# Fitting a helical minibinder to a DUF6457 domain-containing protein

How does one protein grip a surface made largely of hydrocarbon and backbone? The site on this target, a DUF6457 domain-containing protein, is mostly helical and rich in leucine, alanine and glycine, with scattered polar groups. A binder has to match its shape and compensate for any hydrogen bonds to water that it displaces.

Target sequence: MAVDDEMQVLSEWCEQLAKALQIPDLDVDQELLLDVARKAADQVIHAAAPVTAYMVGYVAGHKAGGGNAEGSREATARAADIAFRLCEDRANSKDGGGAGHTGVM

Starting binder, 65 residues: MSLIEIVIKSGEEMAEAARKGDPKKFLKVLRDLEDELSKHGINSPPVFYYLAYLASYKVALRENS

Predicted complex (target, then binder):
Amino acid sequence: MAVDDEMQVLSEWCEQLAKALQIPDLDVDQELLLDVARKAADQVIHAAAPVTAYMVGYVAGHKAGGGNAEGSREATARAADIAFRLCEDRANSKDGGGAGHTGVM
Amino acid sequence: MSLIEIVIKSGEEMAEAARKGDPKKFLKVLRDLEDELSKHGINSPPVFYYLAYLASYKVALRENS
């Protein structure tokens, strides 16, 4: 299955699921979510990807439920940015500042 | 139990495990969900990440509403 077809199937499924969960107006930045999840898997361990995605969604939902005027998209982006920075900090400690080779001290 | 009901229940269990500080329970619930979704043909890692996001969002929204 081509990548474009997979993203279309994912988008359609997510829309159906959001309707079933009674949050049909939720605007999800799918690319951002996938990027932060993959970054966590690469920089921490594979299991960190779904855990990170869950934590981002929990924070976003909590802010939305608290009567906060902040939209779910912005709450998601802010939580994802925190996760990205933690992954970057781990990557920098591991790589010594950005060569991308594990052999670099 | 329908697929959607399974996802919602799993999200609630994951939220409870997170609240209690029980990472083993959290990961077990997630793995069980992945296995269940596989039975329905949902095997793509991006699908699992999105489902985890939506389930947690819904649980947190309900708790704080």

Every structure and outcome here comes from computational prediction, and no binding has been measured.

The binder's third helix forms most of the starting interface, supported by the other two helices and a loop. Each step mutates the best design so far.

## Step 1: Leu54Met

Binder Leu54, on the third helix, rests against target Leu17. Replacing it with methionine gives essentially no predicted change from the starting design.

The longer, flexible side chain also reaches target Cys14 and Leu26, but binder Val47 and Leu51 lose touch with target Leu10 and Trp13, respectively. Gains and losses may cancel, and leucine stays.

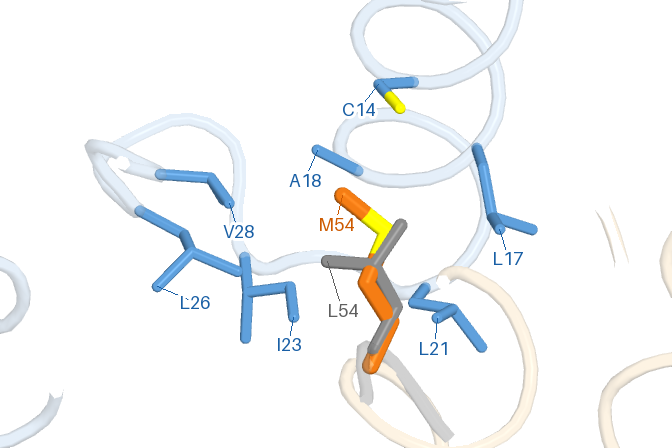
Leu54Met, with the old side chain in gray, the new one in orange, and target residues including Cys14, Leu17 and Leu26 in blue. Here and below, any dashes link polar atoms that lie close in one sampled model; only those that persist from model to model count as bonds in the text.

## Step 2: Tyr49Ile and Ser56Gly

On the third helix, Tyr49 covers target Leu34, Ala37, Ala49 and Pro50, while Ser56 hydrogen bonds to the backbone of target Tyr54 and Tyr58. In the model, the paired mutations appear beneficial to binding, and both are kept.

Ile49 retains the tyrosine's partners and adds target Leu33. Gly56 gives up the hydrogen bonds and only grazes the target, yet binder Ala52, Tyr53 and Ala55 gain contacts. Less bulk may let the helix settle closer, though neither mutation is tested alone.

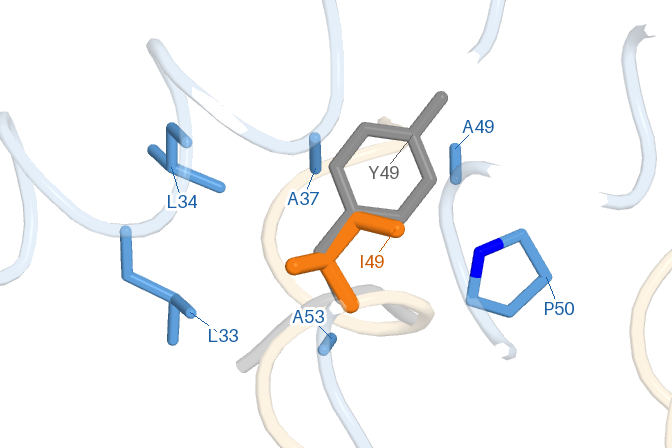
Tyr49Ile among target Leu33, Leu34, Ala37, Ala49 and Pro50.

## Step 3: Gly56Phe

Binder Gly56 lightly brushes target Tyr54, Gly57 and Tyr58. With Gly56Phe in place, predicted binding falls sharply, so glycine stays.

No reliable bound arrangement emerges, leaving no contacts to interpret. Most likely the ring cannot fit where the binder and target helices pass so close.

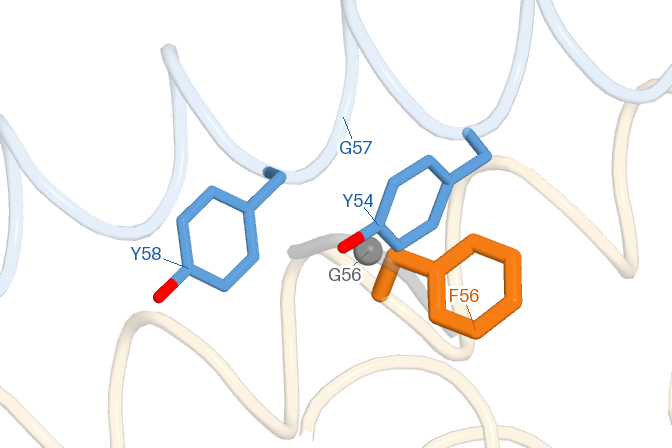
Gly56Phe with target Tyr54, Gly57 and Tyr58.

## Step 4: Asn64Tyr

Near the binder's C-terminus, Asn64 touches target His62 and Gly65 and hydrogen bonds to the histidine's backbone. The Asn64Tyr variant is predicted to associate more readily than the best design so far, and replaces it.

Tyrosine keeps both neighbors but bonds to the histidine's side chain. Its broad ring may cover this edge of the site better.

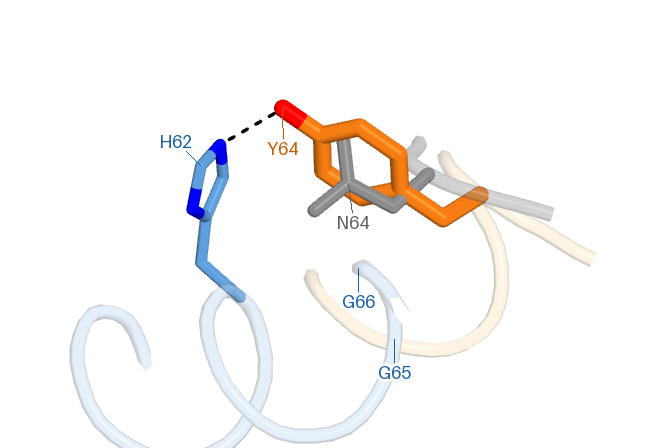
Asn64Tyr beside target His62, Gly65 and Gly66.

## Step 5: Pro46Glu and Tyr64Asn

At opposite ends of the third helix, Pro46 touches target Leu10 and Leu34, and Tyr64 bonds to target His62. With Pro46Glu and Tyr64Asn installed, the design is expected to be a superior binder, and both carry forward.

Glu46 stays against target Leu34 and forms a salt bridge with target Arg38. The restored Asn64 bonds to both the backbone and side chain of target His62. The charge pair could explain a gain despite the reversal of step 4, but its effect is not isolated.

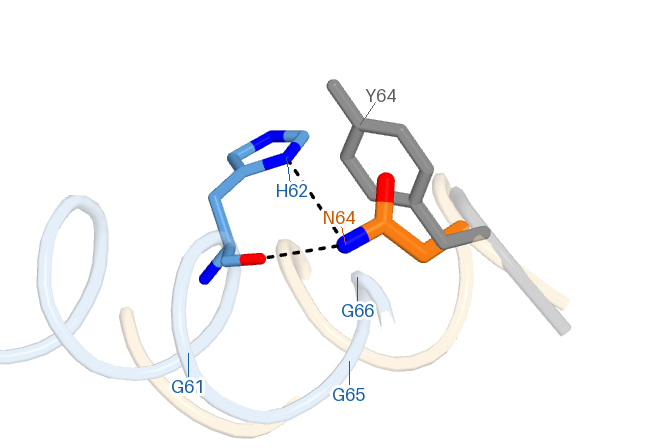
Tyr64Asn beside target Gly61, His62 and Gly65.

## Step 6: Leu30Tyr, Lys58Asn and Asn64Tyr

Leu30, on the second helix, meets target Pro50 and Val51. On the third, Lys58 bonds to the backbone of target Leu21, and Asn64 to target His62. Judged against the best design so far, the triple mutant's modelled hold is far looser, and it is discarded.

Tyr30 loses target Val51, and the shorter Asn58 loses the backbone bond, while Tyr64 still bonds to target His62. Binder Gly11 and Ala15 also lose their backbone hydrogen bonds to target Tyr54. Since Tyr64 is favorable in step 4, the other mutations are likelier causes.

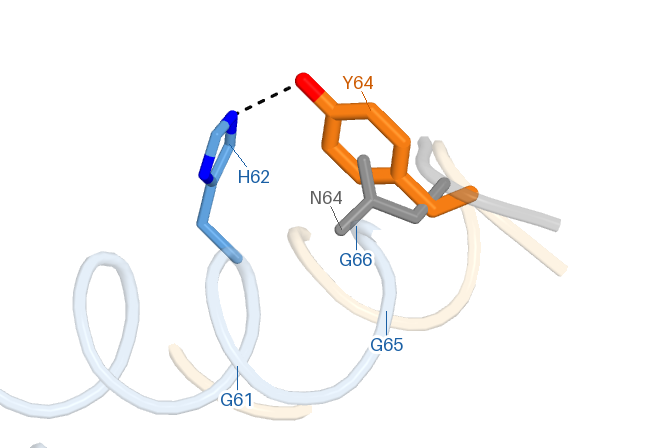
Asn64Tyr with target Gly61, His62, Gly65 and Gly66.

## Step 7: Ile49Val, Tyr57Leu and Val59Arg

Along the third helix, Ile49 touches target Leu34, Ala37 and Ala49; Tyr57 spans target Ile23, Leu26, Gly57, Ala60, Gly61 and Ser72; and Val59 meets target Tyr58. The prediction for these mutations is a large regression from the best design so far, and none is kept.

Val49 trades target Ala49 for Leu33, and Arg59 still touches target Tyr58. Leu57 loses target Ser72 and a backbone hydrogen bond with target Gly57. Leucine may underfill the ring's space, although the blame cannot be apportioned.

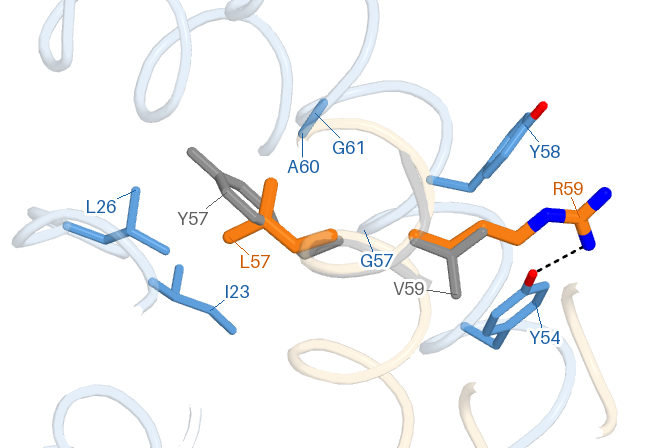
Tyr57Leu and Val59Arg with target Ile23, Leu26, Gly57 and Tyr58.

## Step 8: Tyr50Leu, Ala52Ser and Leu54Met

Midway along the third helix, Tyr50 bonds to the backbone of target Cys14 and touches target Leu17. Ala52 meets target Pro50, and Leu54 meets target Leu17 and Leu21. The combined mutations appear beneficial to predicted binding, and all are kept.

Leu50 gives up the hydrogen bond but nestles among target Cys14, Gln30, Leu33 and Leu34. Ser52 adds target Tyr54, and Met54 reaches target Cys14, Leu17, Ala18 and Val28. The aliphatic chains may fit this nonpolar patch better together. Met54 alone is neutral in step 1, so any benefit from it probably depends on its surroundings.

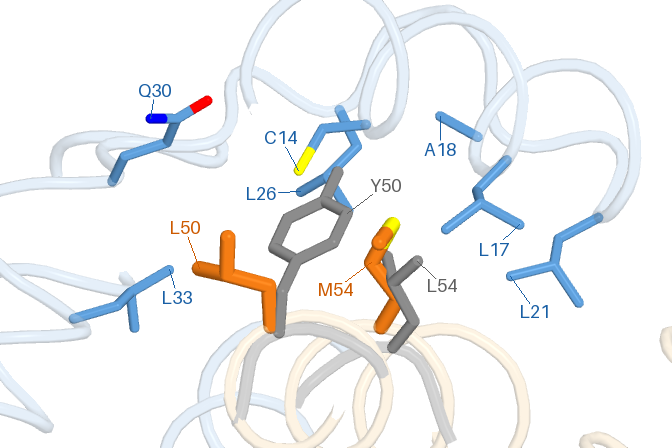
Tyr50Leu and Leu54Met among target Cys14, Leu17, Ala18, Gln30 and Leu33.

## Step 9: Tyr53Glu and Leu61Met

Binder Tyr53 fills a pocket of target Leu26, Val28, Leu33, Ala53, Val56 and Gly57 and hydrogen bonds to target Thr76. Two turns on, Leu61 touches target Ala64. With both mutations in place, computed binding falls steeply, and the pair is rejected.

Glu53 keeps only target Leu33 and Ala53, whereas Met61 adds target Gly61. A plausible cause is that glutamate leaves the hydrophobic pocket partly empty while bringing a charge into it.

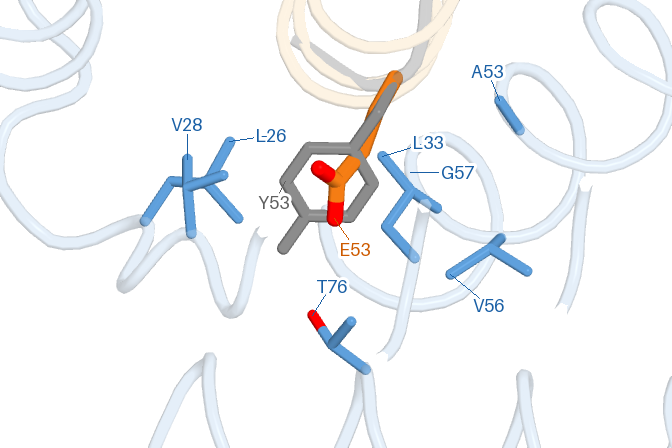
Tyr53Glu among target Leu26, Val28, Leu33, Ala53 and Thr76.

## Step 10: Phe26Trp, Ser52Leu and Lys58Phe

Phe26, on the second helix, lies against target Val51, Tyr54 and Met55. Binder Ser52 touches target Pro50 and Tyr54, and Lys58 meets target Leu21 and Ile23. The variant is predicted to associate less readily than the best design so far and is set aside.

Trp26 loses target Met55, Leu52 gains no partners, and Phe58 loses target Ile23 and the backbone bond to target Leu21. The salt bridge from binder Glu46 also disappears. The added bulk may disturb the fit.

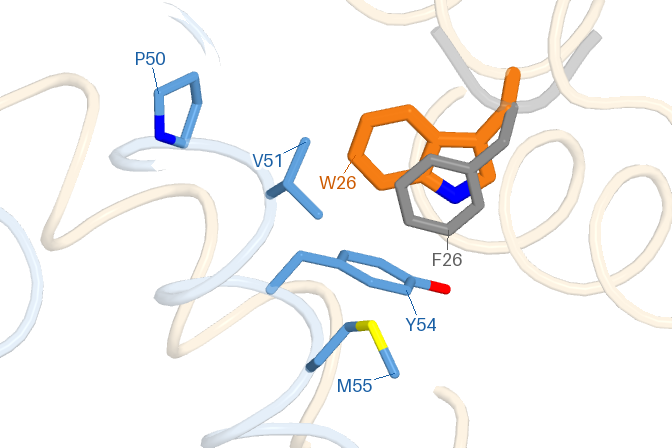
Phe26Trp with target Pro50, Val51, Tyr54 and Met55.

## Step 11: Leu30Ala and Ile42Val

Binder Leu30 covers target Pro50 and Val51, while Ile42, in a loop, skims target Trp13. With both side chains shortened, the design is expected to be a greatly inferior binder and is dropped.

Neither Ala30 nor Val42 maintains contact with the target, and binder Leu50 loses target Leu34. Uncovering nonpolar surface probably accounts for the loss, though each mutation's share is unknown.

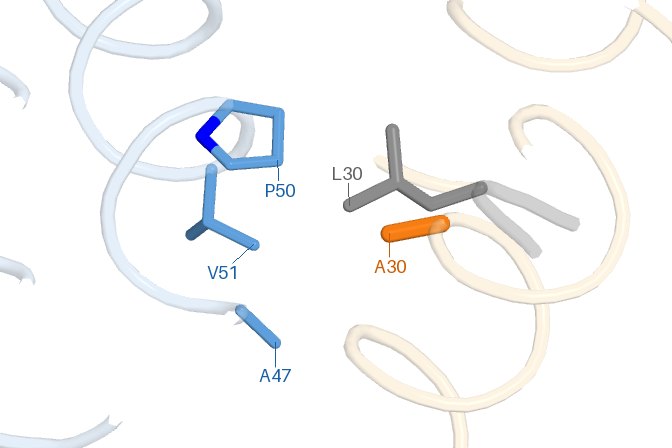
Leu30Ala with target Ala47, Pro50 and Val51.

## Step 12: Met54Pro

Binder Met54 lies among target Cys14, Leu17, Ala18 and Val28. Judged against the best design so far, the Met54Pro variant's predicted hold is much looser, so methionine stays.

Pro54 touches only target Leu17 and Leu26. Besides being shorter, proline lacks the amide hydrogen needed within a helix, so it probably distorts the main binding element.

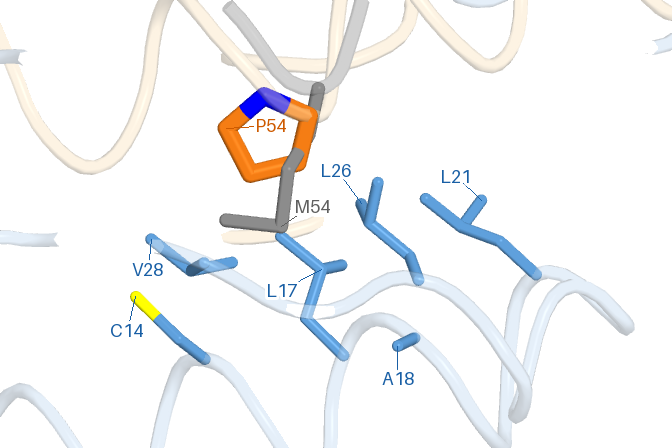
Met54Pro among target Cys14, Leu17, Ala18, Leu26 and Val28.

## Step 13: Phe48Val and Tyr57Phe

On the third helix, Phe48 touches target Pro50, and Tyr57 lies across the patch that includes target Ile23, Gly57 and Ser72. The computed result is a large regression from the best design so far, and neither mutation is kept.

Val48 still meets target Pro50, and Phe57 keeps every partner except target Ile23. Elsewhere, contacts with target Leu21, Met55 and Ala64 drop away as others form. These modest shifts do not explain so large a loss.

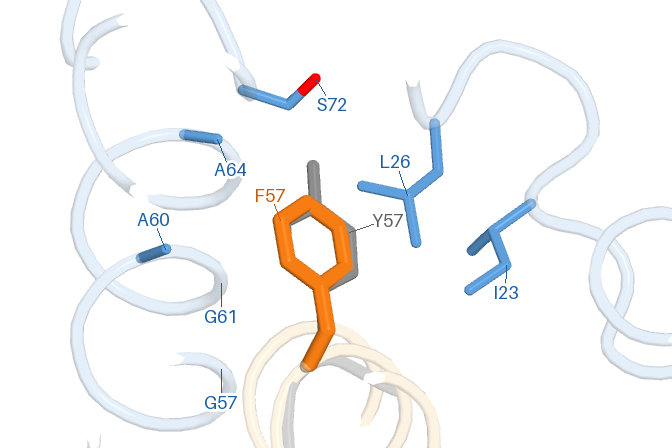
Tyr57Phe with target Ile23, Leu26, Gly57 and Ser72.

## Step 14: Leu51Thr and Leu61Met

On the third helix, Leu51 touches target Leu17, and Leu61 touches target Ala64. In the prediction, the two mutations appear beneficial to binding, and both are kept.

Thr51 retains target Leu17 and hydrogen bonds to target Trp13. Met61 adds target Ile23, Gly61 and Gly65, with a backbone hydrogen bond to that Gly61. Either the new polar partnership or methionine's ability to drape over a glycine-rich surface could be responsible. The result also suggests that Met61 is not the main problem in step 9.

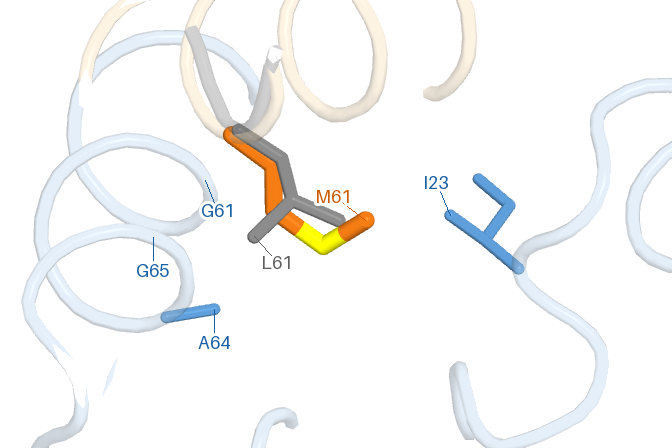
Leu61Met with target Ile23, Gly61, Ala64 and Gly65.

## Step 15: Arg19Ile, Leu27Tyr and Phe48Tyr

Arg19, on the first helix, grazes target Tyr58, and Leu27, on the second, grazes target Val51. Binder Phe48 rests on target Pro50. With these mutations in place, modelled binding falls, and none is retained.

Ile19 and Tyr27 make no lasting target contact, Tyr48 keeps target Pro50, and binder Met61 loses target Gly65. These small peripheral changes point to no clear cause.

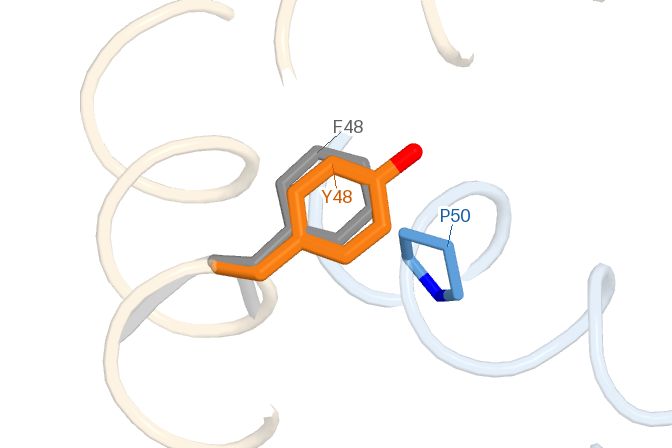
Phe48Tyr beside target Pro50.

## Step 16: Ala60Glu and Glu63Asp

Late in the third helix, binder Ala60 sits against target Tyr58, Gly61 and His62, and Glu63 hydrogen bonds to target Tyr58. The double mutant is predicted to associate far less readily than the best design so far and is rejected.

Glu60 bonds to target Tyr58 and His62, but the shorter Asp63 loses steady contact, and binder Met61 loses target Gly61 and Ala64. The larger residue at position 60 may wedge the helices apart, costing more than its hydrogen bonds repay.

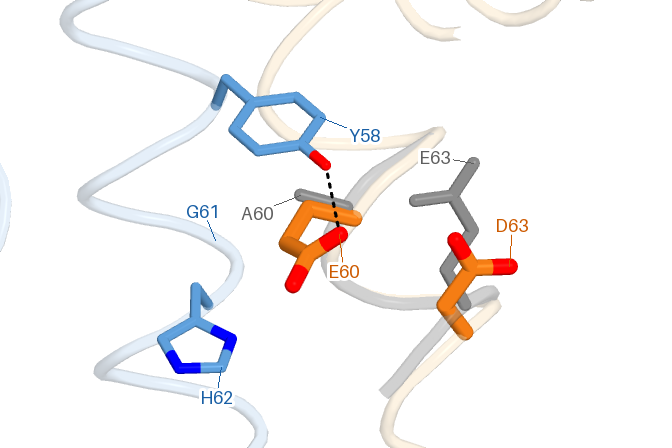
Ala60Glu and Glu63Asp with target Tyr58, Gly61 and His62.

## Step 17: Ala15Lys and Met61Ile

Ala15, on the first helix, bonds through its backbone to target Tyr54, while Met61 covers target Ile23, Gly61, Ala64 and Gly65. With both mutations installed, the design is expected to be a roughly equivalent binder, and neither is adopted.

Lys15 keeps the backbone bond and adds target Tyr58, whereas Ile61 touches only target Ile23 and Gly61. Gains, including a bond from binder Glu63 to target His62, may offset the lost coverage.

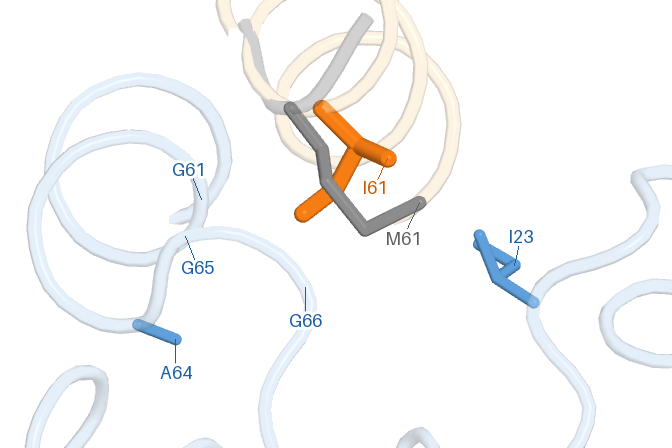
Met61Ile with target Ile23, Gly61, Ala64 and Gly65.

## Step 18: Tyr53Phe and Lys58Leu

Binder Tyr53 hydrogen bonds to target Thr76 within its pocket, and Lys58 to the backbone of target Leu21. Judged against the best design so far, the variant's computed hold is looser, and it is not kept.

Phe53 and Leu58 preserve their predecessors' packing but cannot make those bonds, and binder Met61 loses part of its contact. The polar tips probably help position the helix, although their separate contributions are unknown.

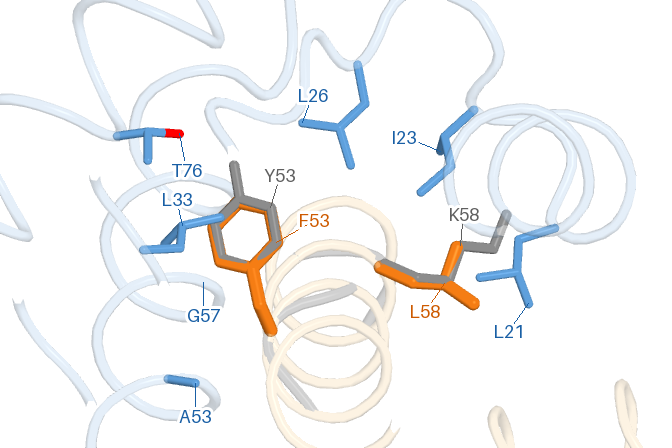
Tyr53Phe and Lys58Leu with target Leu21, Ile23, Leu33 and Thr76.

## The resulting design

The best design overall comes from step 14 and is predicted to bind far better than the start, with a confidently modelled interface. It carries Pro46Glu, Tyr49Ile, Tyr50Leu, Leu51Thr, Ala52Ser, Leu54Met, Ser56Gly and Leu61Met.

Final sequence: MSLIEIVIKSGEEMAEAARKGDPKKFLKVLRDLEDELSKHGINSPEVFILTSYMAGYKVAMRENS

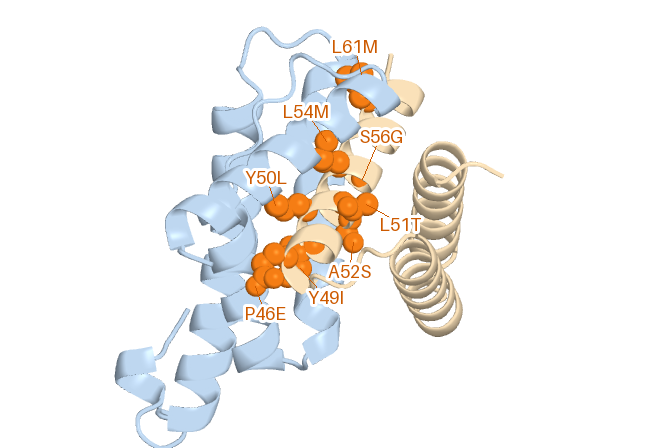
The whole final complex, with the target in pale blue, the binder in pale orange, and side chains that differ from the start as orange spheres.

## What this target wants from a binder

The predictions favor a closely seated third helix, with aliphatic side chains at binder positions 49, 50 and 54 against the target's leucine-rich surface. They favor tyrosines at 53 and 57, glycine at 56, alanine at 60 and a nonpolar chain such as methionine at 61. From the second helix, Phe26 and Leu30 cover the patch around target Pro50 and Val51.

The favored polar groups have specific partners: binder Thr51 with target Trp13, Tyr53 with target Thr76, Lys58 with the backbone of target Leu21, and Glu63 with target Tyr58. Binder Glu46 is less certain, since the final model lacks its salt bridge and places it near the like charge of target Glu6.

Many of these preferences rest on mutations made together. With that caution, the predictions argue against bulk at binder positions 56 and 60, charge at 53, proline at 54, and trimming side chains that cover nonpolar surface or complete a hydrogen bond.